Engineer: The target is mitochondrial glutaredoxin-related protein 5 from Arthropoda: MALKSGLSMAYKSLMRPSVVSQTRLYCRPLSAVATDEMKSKIDKLVANKKVVIFMKGDPQQPRCGFSNAVVQVLRMHGVDYDAHDVLSSEELRKGIKEYTSWPTIPQVFMNGEFVGGCDILLEKHQNGELIDELQKIGIKSALLESELSKDSTDK

The starting antibody Fv, numbered sequentially along each chain, is: VH: EVQLVQSGAEVKKPGESLKISCKGSGYNFADYQIAWVRQMPGKGLEWMGMIDPYFSYLRYSPSFQGQVTISADKSITTAYLQWSSLKASDTAMYYCARQRSGLRRGFDYWGQGTLVTVSS VL: DIVMTQTPLSSPVTLGQPASISCRSSQSLVTSGGNIGLSWLQQRPGQPPRLLIYKASNRYSGVPDRFSGSGAGTDFTLKISRVEAEDVGVYYCMQDLKYPHTFGGGTKVEIK

A model of the two together, with the target as the first chain:
């Protein structure tokens, strides 16, 4: 079996959920009520800071390599952000995936808008787009001066 | 001084495995991506994929996905390209190149190349 | 994938005369912040490629000033103002804005 690059290979082998039941044909299951409350909670969470992430673990002890990578990128840029550990609540974990229609963790929000997961954030970081995206929301990346000064002295 | 030094030429038979190396020196290895580039005899350059050693992040060109494995060992500042089962069509020159990241851009240092010959 | 198209395929040039190489991309190579993901490489006979120009117009350290790059969006040009014998080789444009990174097909510069 051909494997995808890097960290995404682990994602594929670990993230193969089965097709789930059709019990929602009944009038109103308990999960539907929790989903509405969860959506409102997530709305508030993503609005609370300019940058908000949902991750496995916390920034001091990330619980997967993807979450760790997002934390390290944000640290490199000097970004002040809120982090929410989805391992502390299965309702939150399912809720954020439904909220974004995105199947994996971590998930990154900027100004309340979903930007993407680990792969997207890393790509933006590596090609310099993340500096631009942060500036659009009023955050000056710590890397901006450093990157510009390296043009003539990078040896 | 910055250098990328690749392992020597290889002559192999179809079906054999191979792992070639690219050792970086003179810079902080983890701060730069390393790409692998194939050049078939008499042909142009093809980007095969890259590794970011700091994040252990890999990307493959779709044409090479599943055909090769890219890896790195930061402790000895070395990137690798490997095949589990070589084909005659893998005969080519293989380069590693260091990519300047962020706002700077460009592949600023290249290895000397590793010629791989696969003959039946 | 971003397709990179180079012209001409071959550029025989009289020593001391200019050469001009065109590169077109299937998508814009310019970010919203104005960064440009276009580089030019030179490959002399029997040698690995080397970086000449990055971000469309910036000469890399040690590259003679007879090499210049220009362009924006999807159209880019490499110029050699006065071709010297050491400039013989194949020149490639390359984009590093989107994965997979892609190269043009190459332009062979030779002395006629």

Analyst: Every structure and binding effect here is computed rather than measured.

Engineer: Does heavy-chain Arg59Asn/Leu103Ile make the binder stick better?

Analyst: Yes, predicted binding improves, and this candidate becomes the parent sequence. In CDR-H3, Ile103 keeps leucine's contacts with target Ile131 and Glu147 and also reaches Leu144 and Leu148. Heavy-chain Asn59 gives up arginine's salt bridge to target Glu123. Isoleucine may fit this largely hydrophobic helical patch better, though neither substitution is isolated.

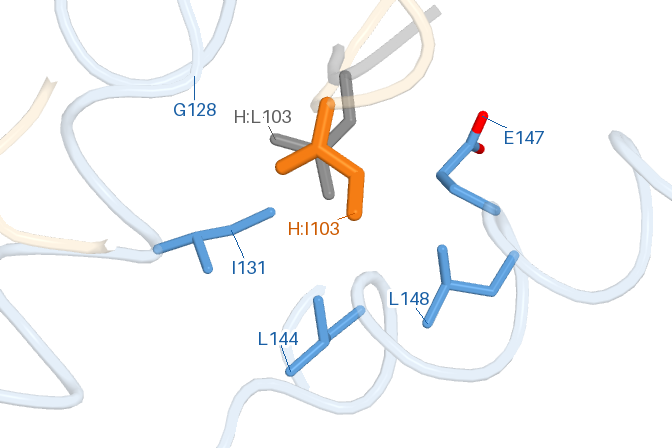
Heavy-chain Leu103Ile is shown with the old side chain gray, the new one orange, and target Ile131, Leu144, Glu147 and Leu148 blue. These views use one predicted model apiece and draw its polar contacts as dashes; the text follows the consensus of the predictions, so the two can differ.

Engineer: Does heavy-chain Arg104Asn with light-chain Tyr99Asn compromise binding relative to the parent sequence?

Analyst: Yes, it is predicted to. Heavy-chain Arg104 forms salt bridges with target Glu147, Asp151 and Asp154, whereas the short, neutral asparagine only grazes Glu147. Light-chain Asn99 loses most of the tyrosine's packing against target Glu123, Gln126 and Asn127. The pose shifts, and either loss could contribute.

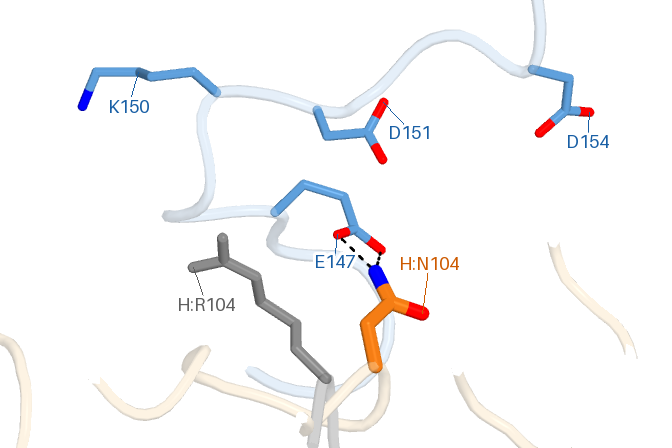
Heavy-chain Arg104Asn is shown with target Glu147, Lys150, Asp151 and Asp154.

Engineer: Indicate whether heavy-chain Ser101Tyr/Arg104Phe/Arg105Ser raises, lowers or preserves binding.

Analyst: It lowers predicted binding sharply. In the parent's CDR-H3, Ser101 brushes target Glu147, Arg104 makes its salt bridges, and Arg105 hydrogen-bonds to the backbone of target Asn127. The candidate cannot be placed reliably, so harm from added bulk or lost positive charge is only an inference.

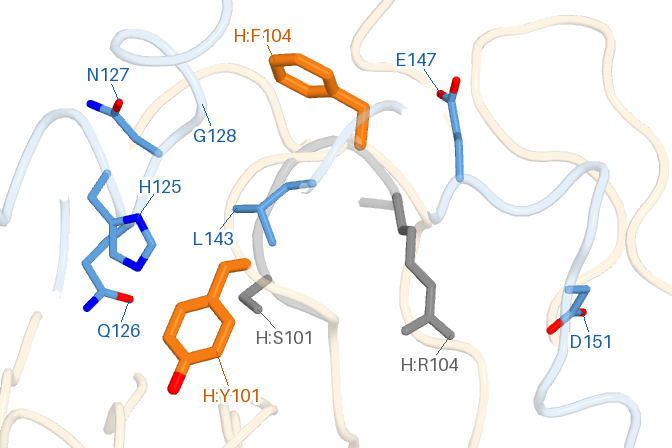
Heavy-chain Ser101Tyr/Arg104Phe is shown with target Gln126, Asn127, Glu147 and Asp151.

Engineer: Which direction does binding move with heavy-chain Ile103Leu and light-chain Thr31Ser?

Analyst: Downward, in the prediction. Back as leucine, heavy-chain 103 holds target Ile131 but loses Leu144, Glu147 and Leu148. The pose shifts, and heavy-chain Gln33 loses its hydrogen bond to target Gln126. Light-chain Ser31 preserves threonine's hydrogen bond to target Asp132, so leucine's different branching is the likelier cause.

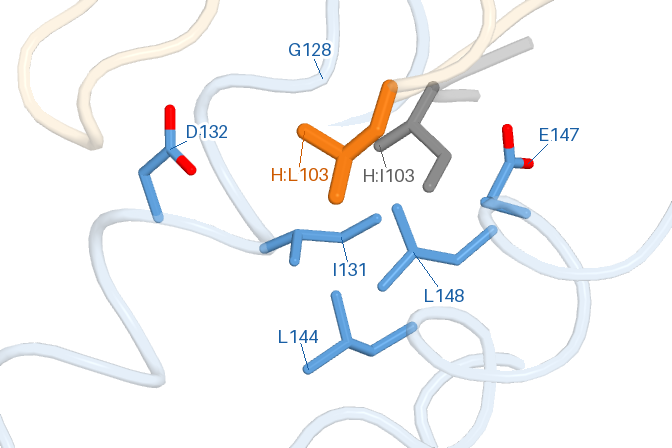
Heavy-chain Ile103Leu is shown with target Ile131, Leu144, Glu147 and Leu148.

Engineer: Does heavy-chain Asp52Ser/Phe55Ile with light-chain Thr31Ala give a tighter binder?

Analyst: No, computed binding is far worse, and no dependable pose emerges. In the parent's CDR-H2, Phe55 lies against target Ala69, Gln72, Val73, Met76 and Leu122, a mostly nonpolar surface, while Asp52 hydrogen-bonds to target Gln126. The substitutions remove that ring, shorten the aspartate and strip the light-chain hydroxyl that bonds to target Asp132. Any of these might matter.

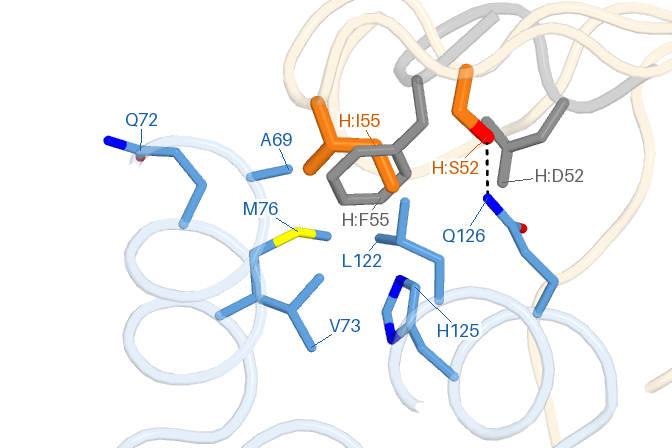
Heavy-chain Asp52Ser/Phe55Ile is shown with target Val73, Met76, Leu122 and Gln126.

Engineer: Does heavy-chain Gln33Tyr with light-chain Ser61Lys/Leu97Tyr compromise binding?

Analyst: Yes, severely, according to the prediction. Heavy-chain 33 loses its hydrogen bond to target Gln126, and light-chain 97 loses its backbone hydrogen bond to target Asn127. Light-chain Lys61 trades a bond to the backbone of target Lys155 for a salt bridge with Asp154. The pose shifts, perhaps to accommodate the bulky tyrosines, and the new charge pair apparently cannot compensate.

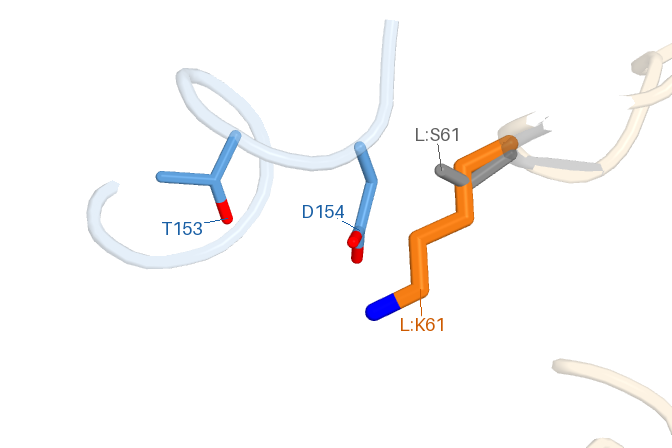
Light-chain Ser61Lys is shown with target Thr153 and Asp154, with the old binder laid onto the new pose.

Engineer: Does heavy-chain Phe55Met with light-chain Tyr54Ala raise, lower or preserve binding?

Analyst: It lowers modelled binding. Heavy-chain Met55 covers much of the phenylalanine's patch but misses target Met76. In the light-chain framework, Ala54 loses only a faint contact with target Asp151. A flexible methionine may fill the patch less well than a flat ring, though removing the framework tyrosine could also hurt.

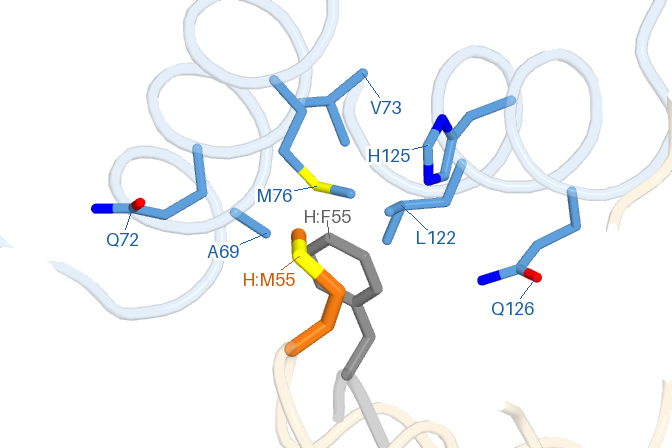
Heavy-chain Phe55Met is shown with target Ala69, Val73, Met76 and Leu122.

Engineer: Which way does binding move with heavy-chain Phe55Tyr/Ser101Tyr?

Analyst: Steeply downward in the prediction, with no trustworthy pose to explain why. Heavy-chain Tyr55 would bring a hydroxyl to the nonpolar patch, and Tyr101 would put a large ring where serine just reaches target Glu147. Both candidates carrying Ser101Tyr fare badly, which makes it suspect without isolating it.

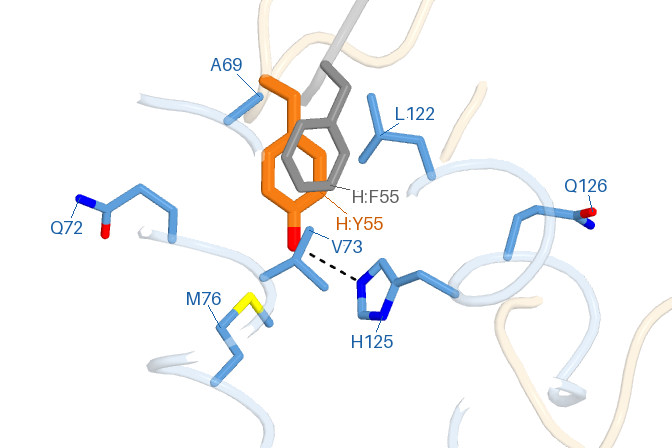
Heavy-chain Phe55Tyr is shown with target Ala69, Val73, Met76 and Leu122.

Engineer: Does heavy-chain Phe55His/Gly102Trp help the binder stick?

Analyst: No, binding is expected to be much worse, and the new contacts are uncertain. Histidine is more polar than phenylalanine and may suit target Val73 and Met76 poorly. Tryptophan might crowd the spot where heavy-chain Gly102 skims target Gln126 and Gly128.

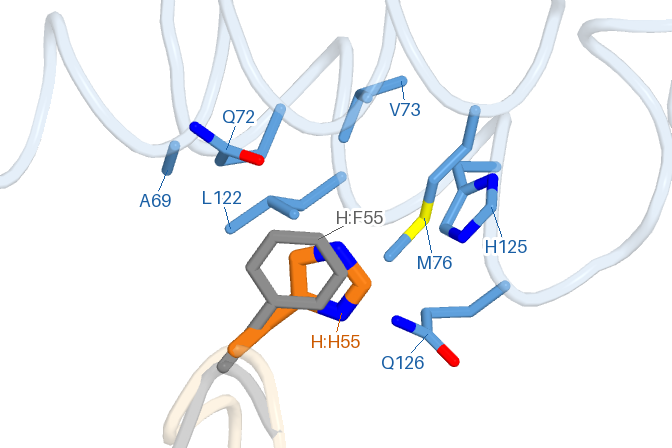
Heavy-chain Phe55His is laid onto the earlier design's pose beside target Val73, Met76 and Leu122.

Engineer: Does heavy-chain Ser101Gly/Gly102Ile with light-chain Thr31Ser compromise binding?

Analyst: No, it is a predicted improvement and becomes the parent sequence. Heavy-chain Ile102 packs against target Gln126, Gly128 and Ile131, where glycine offered little, and the backbone of heavy-chain 102 through 104 now hydrogen-bonds to target Glu147. Heavy-chain Gly101 still makes little contact but may let the loop settle. Light-chain Ser31 keeps the bond to target Asp132, so the gain plausibly comes from CDR-H3.

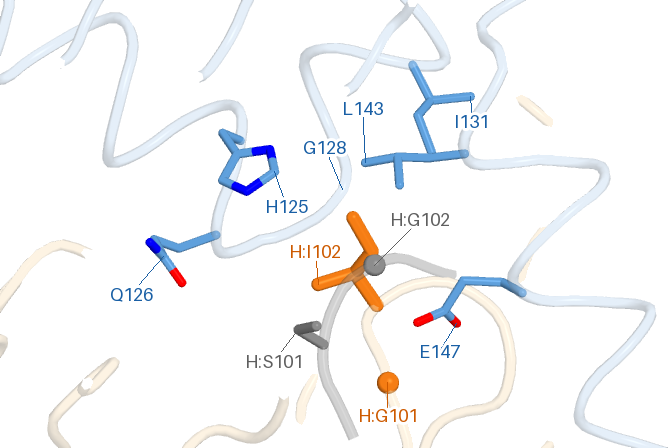
Heavy-chain Ser101Gly/Gly102Ile is shown with target Gln126, Gly128, Ile131 and Glu147.

Engineer: Indicate whether light-chain Ser32Tyr/Ser61Arg raises, lowers or preserves binding.

Analyst: It lowers computed binding. Light-chain Tyr32 gains packing and a backbone hydrogen bond with target Asp132, but light-chain Arg61 loses serine's bond to the backbone of target Asp154. Heavy-chain Ile102 and Ile103 also lose their backbone bonds to target Glu147, so losses elsewhere may outweigh the local gain.

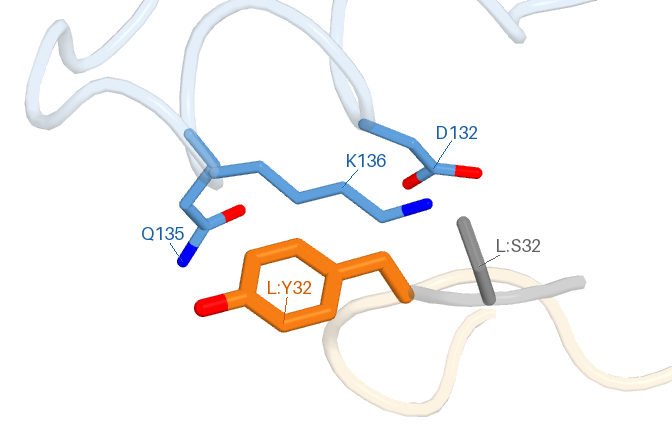
Light-chain Ser32Tyr is shown with target Asp132, Gln135 and Lys136.

Engineer: Where does binding go with heavy-chain Tyr57Phe/Ile102Leu/Arg104Gly?

Analyst: Far downward, by prediction, and the pose is unresolved. In the parent sequence, heavy-chain Tyr57 rests on target Leu122, Glu123 and Gln126, and heavy-chain Arg104 pairs with target Asp154. Deleting that arginine's side chain while reshaping heavy-chain Ile102 could unsettle CDR-H3, but the effects cannot be separated.

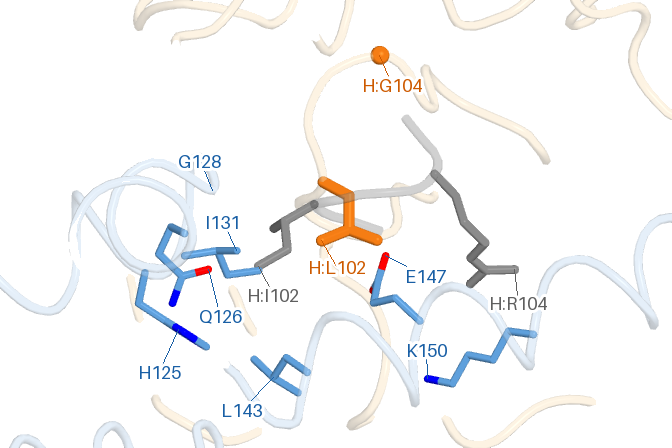
Heavy-chain Ile102Leu/Arg104Gly is laid onto the earlier design's pose beside target Gln126, Ile131, Glu147 and Lys150.

Engineer: Does heavy-chain Tyr57Phe with light-chain Tyr60Phe make the binder stick better?

Analyst: No, predicted binding stays roughly level, and the parent sequence stands. Heavy-chain Phe57 keeps the ring's contacts with target Leu122, Glu123 and Gln126 and adds Asp119. Light-chain 60 has no lasting contact in either form. Both hydroxyls seem dispensable, which points to the CDR-H3 substitutions for the previous candidate's drop.

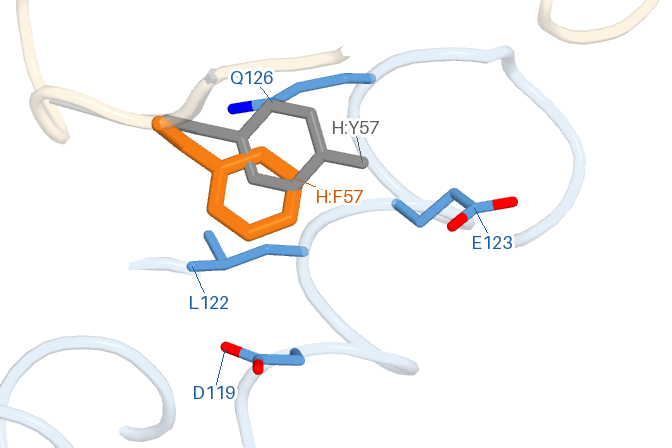
Heavy-chain Tyr57Phe is shown with target Asp119, Leu122, Glu123 and Gln126.

Engineer: Does heavy-chain Arg100Asn with light-chain Tyr99Phe compromise binding?

Analyst: No, modelled binding improves, making this the parent sequence. Heavy-chain Asn100 gives up salt bridges to target Asp151 and Asp154, while light-chain Phe99 keeps target Gln126 and Asn127 but leaves Glu123. Those losses do not explain the gain, though a shift in pose might. Heavy-chain Tyr32 and Tyr54 now hydrogen-bond to target Lys150 and Gln72 respectively, and heavy-chain Ile102 exchanges its earlier packing for target His125.

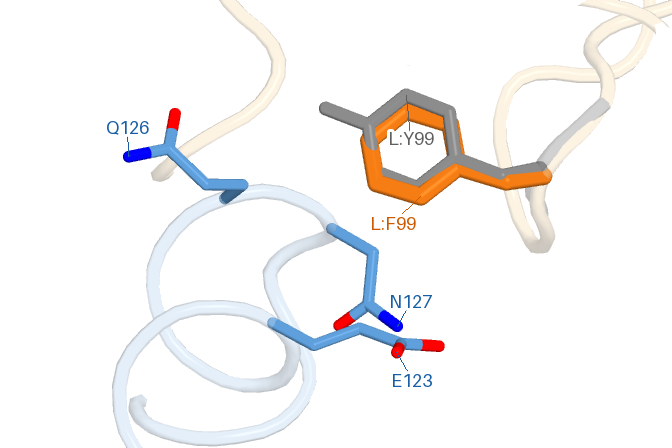
Light-chain Tyr99Phe is shown with target Glu123, Gln126 and Asn127.

Engineer: Does heavy-chain Tyr57Phe with light-chain Phe99Thr raise, lower or preserve binding?

Analyst: It greatly lowers predicted binding. Heavy-chain Phe57 retains the tyrosine's contacts, but light-chain Thr99 no longer holds target Gln126 and Asn127. Since Tyr57Phe is tolerated in an earlier candidate, the missing light-chain ring is the probable cause. That also fits the decline with asparagine there.

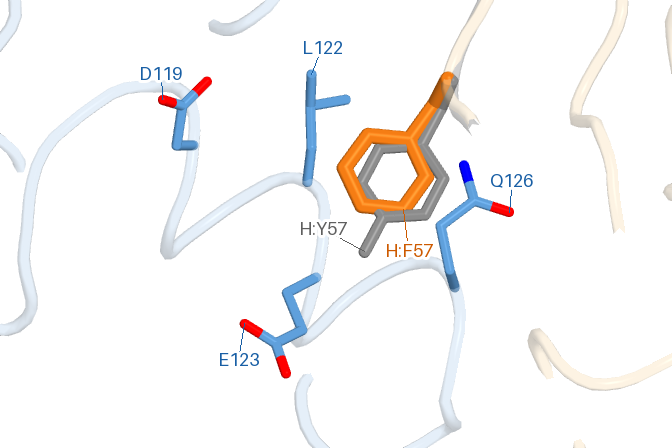
Heavy-chain Tyr57Phe is shown beside target Asp119, Leu122, Glu123 and Gln126.

Engineer: Which direction does binding move with heavy-chain Tyr54Ile/Arg104Tyr?

Analyst: Sharply downward, as computed. Heavy-chain Ile54 still touches target Met76 but loses the hydrogen bond and packing with Gln72. In the parent's current pose, heavy-chain Arg104 forms a salt bridge with target Asp132, and tyrosine offers packing and a neutral hydrogen bond instead. Either lost polar interaction could be costly.

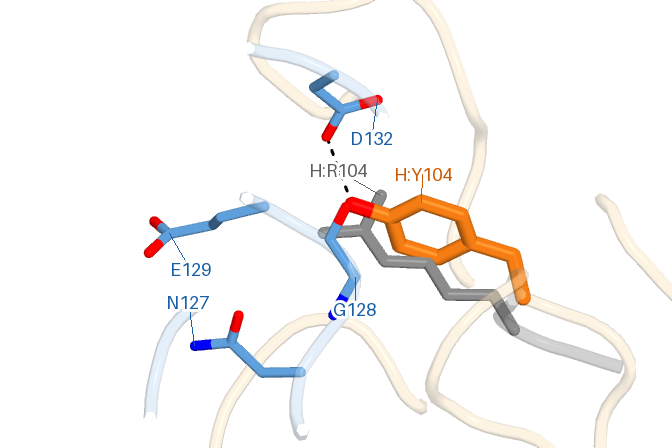
Heavy-chain Arg104Tyr is shown with target Asn127, Gly128, Glu129 and Asp132.

Engineer: Does heavy-chain Phe55Leu/Tyr57His with light-chain Ser32Glu improve the binder's hold?

Analyst: No, predicted binding is far weaker. Heavy-chain Leu55 retains only target Val73 from phenylalanine's broad patch. Heavy-chain His57 gains a hydrogen bond to target Gln126 but loses Glu123. Light-chain Glu32, replacing a marginal serine contact, pairs with target Lys136 yet sits near the acidic Glu129 and Glu133. Lost packing and charge repulsion may both contribute.

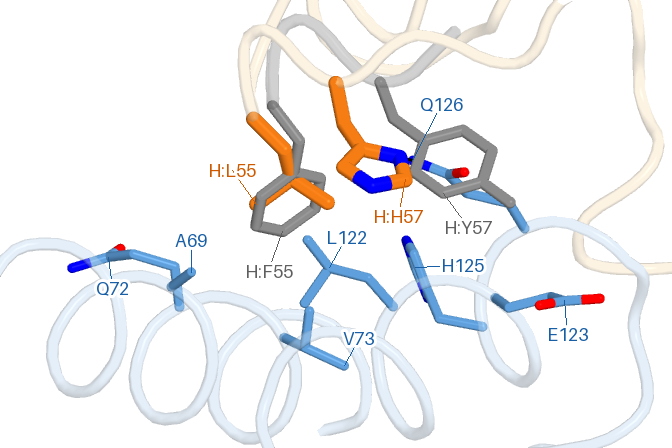
Heavy-chain Phe55Leu/Tyr57His is shown with target Val73, Leu122, Glu123 and Gln126.

Engineer: Which candidate is best overall?

Analyst: The one carrying heavy-chain Arg59Asn/Arg100Asn/Ser101Gly/Gly102Ile/Leu103Ile and light-chain Thr31Ser/Tyr99Phe. It is predicted to bind far better than the start, with a confidently modelled interface.

Its sequence is: VH: EVQLVQSGAEVKKPGESLKISCKGSGYNFADYQIAWVRQMPGKGLEWMGMIDPYFSYLNYSPSFQGQVTISADKSITTAYLQWSSLKASDTAMYYCARQNGIIRRGFDYWGQGTLVTVSS VL: DIVMTQTPLSSPVTLGQPASISCRSSQSLVSSGGNIGLSWLQQRPGQPPRLLIYKASNRYSGVPDRFSGSGAGTDFTLKISRVEAEDVGVYYCMQDLKFPHTFGGGTKVEIK

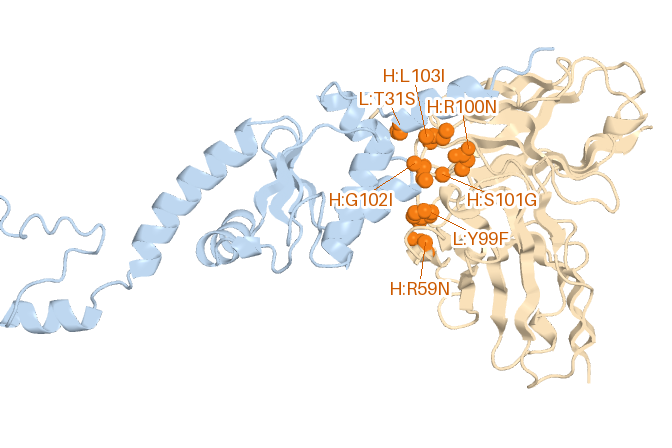
The final complex is shown with the target pale blue, the binder pale orange, and side chains that differ from the start as orange spheres.

Engineer: What does this target want from a binder?

Analyst: The predictions favor phenylalanine at heavy-chain 55, spread over target Ala69, Val73, Met76 and Leu122, and aromatic rings at heavy-chain 57 and light-chain 99 around target Gln126. In CDR-H3, they favor a small residue at 101 and isoleucines at 102 and 103, the latter ending up against target Ile131, Leu143 and Glu147.

Polar contacts surround that packing. Heavy-chain Gln33 and Asp52 hydrogen-bond to target Gln126, and heavy-chain Tyr54 to target Gln72. Target Asp132 takes a positive charge from heavy-chain Arg104 and a hydroxyl from light-chain 31.

The predictions disfavor replacing heavy-chain Phe55 or Arg104, putting tyrosine at heavy-chain 101, or shrinking light-chain 99 to a small polar residue, and an added salt bridge does not ensure a gain. Because the substitutions come in combinations, these preferences for single positions remain inferences.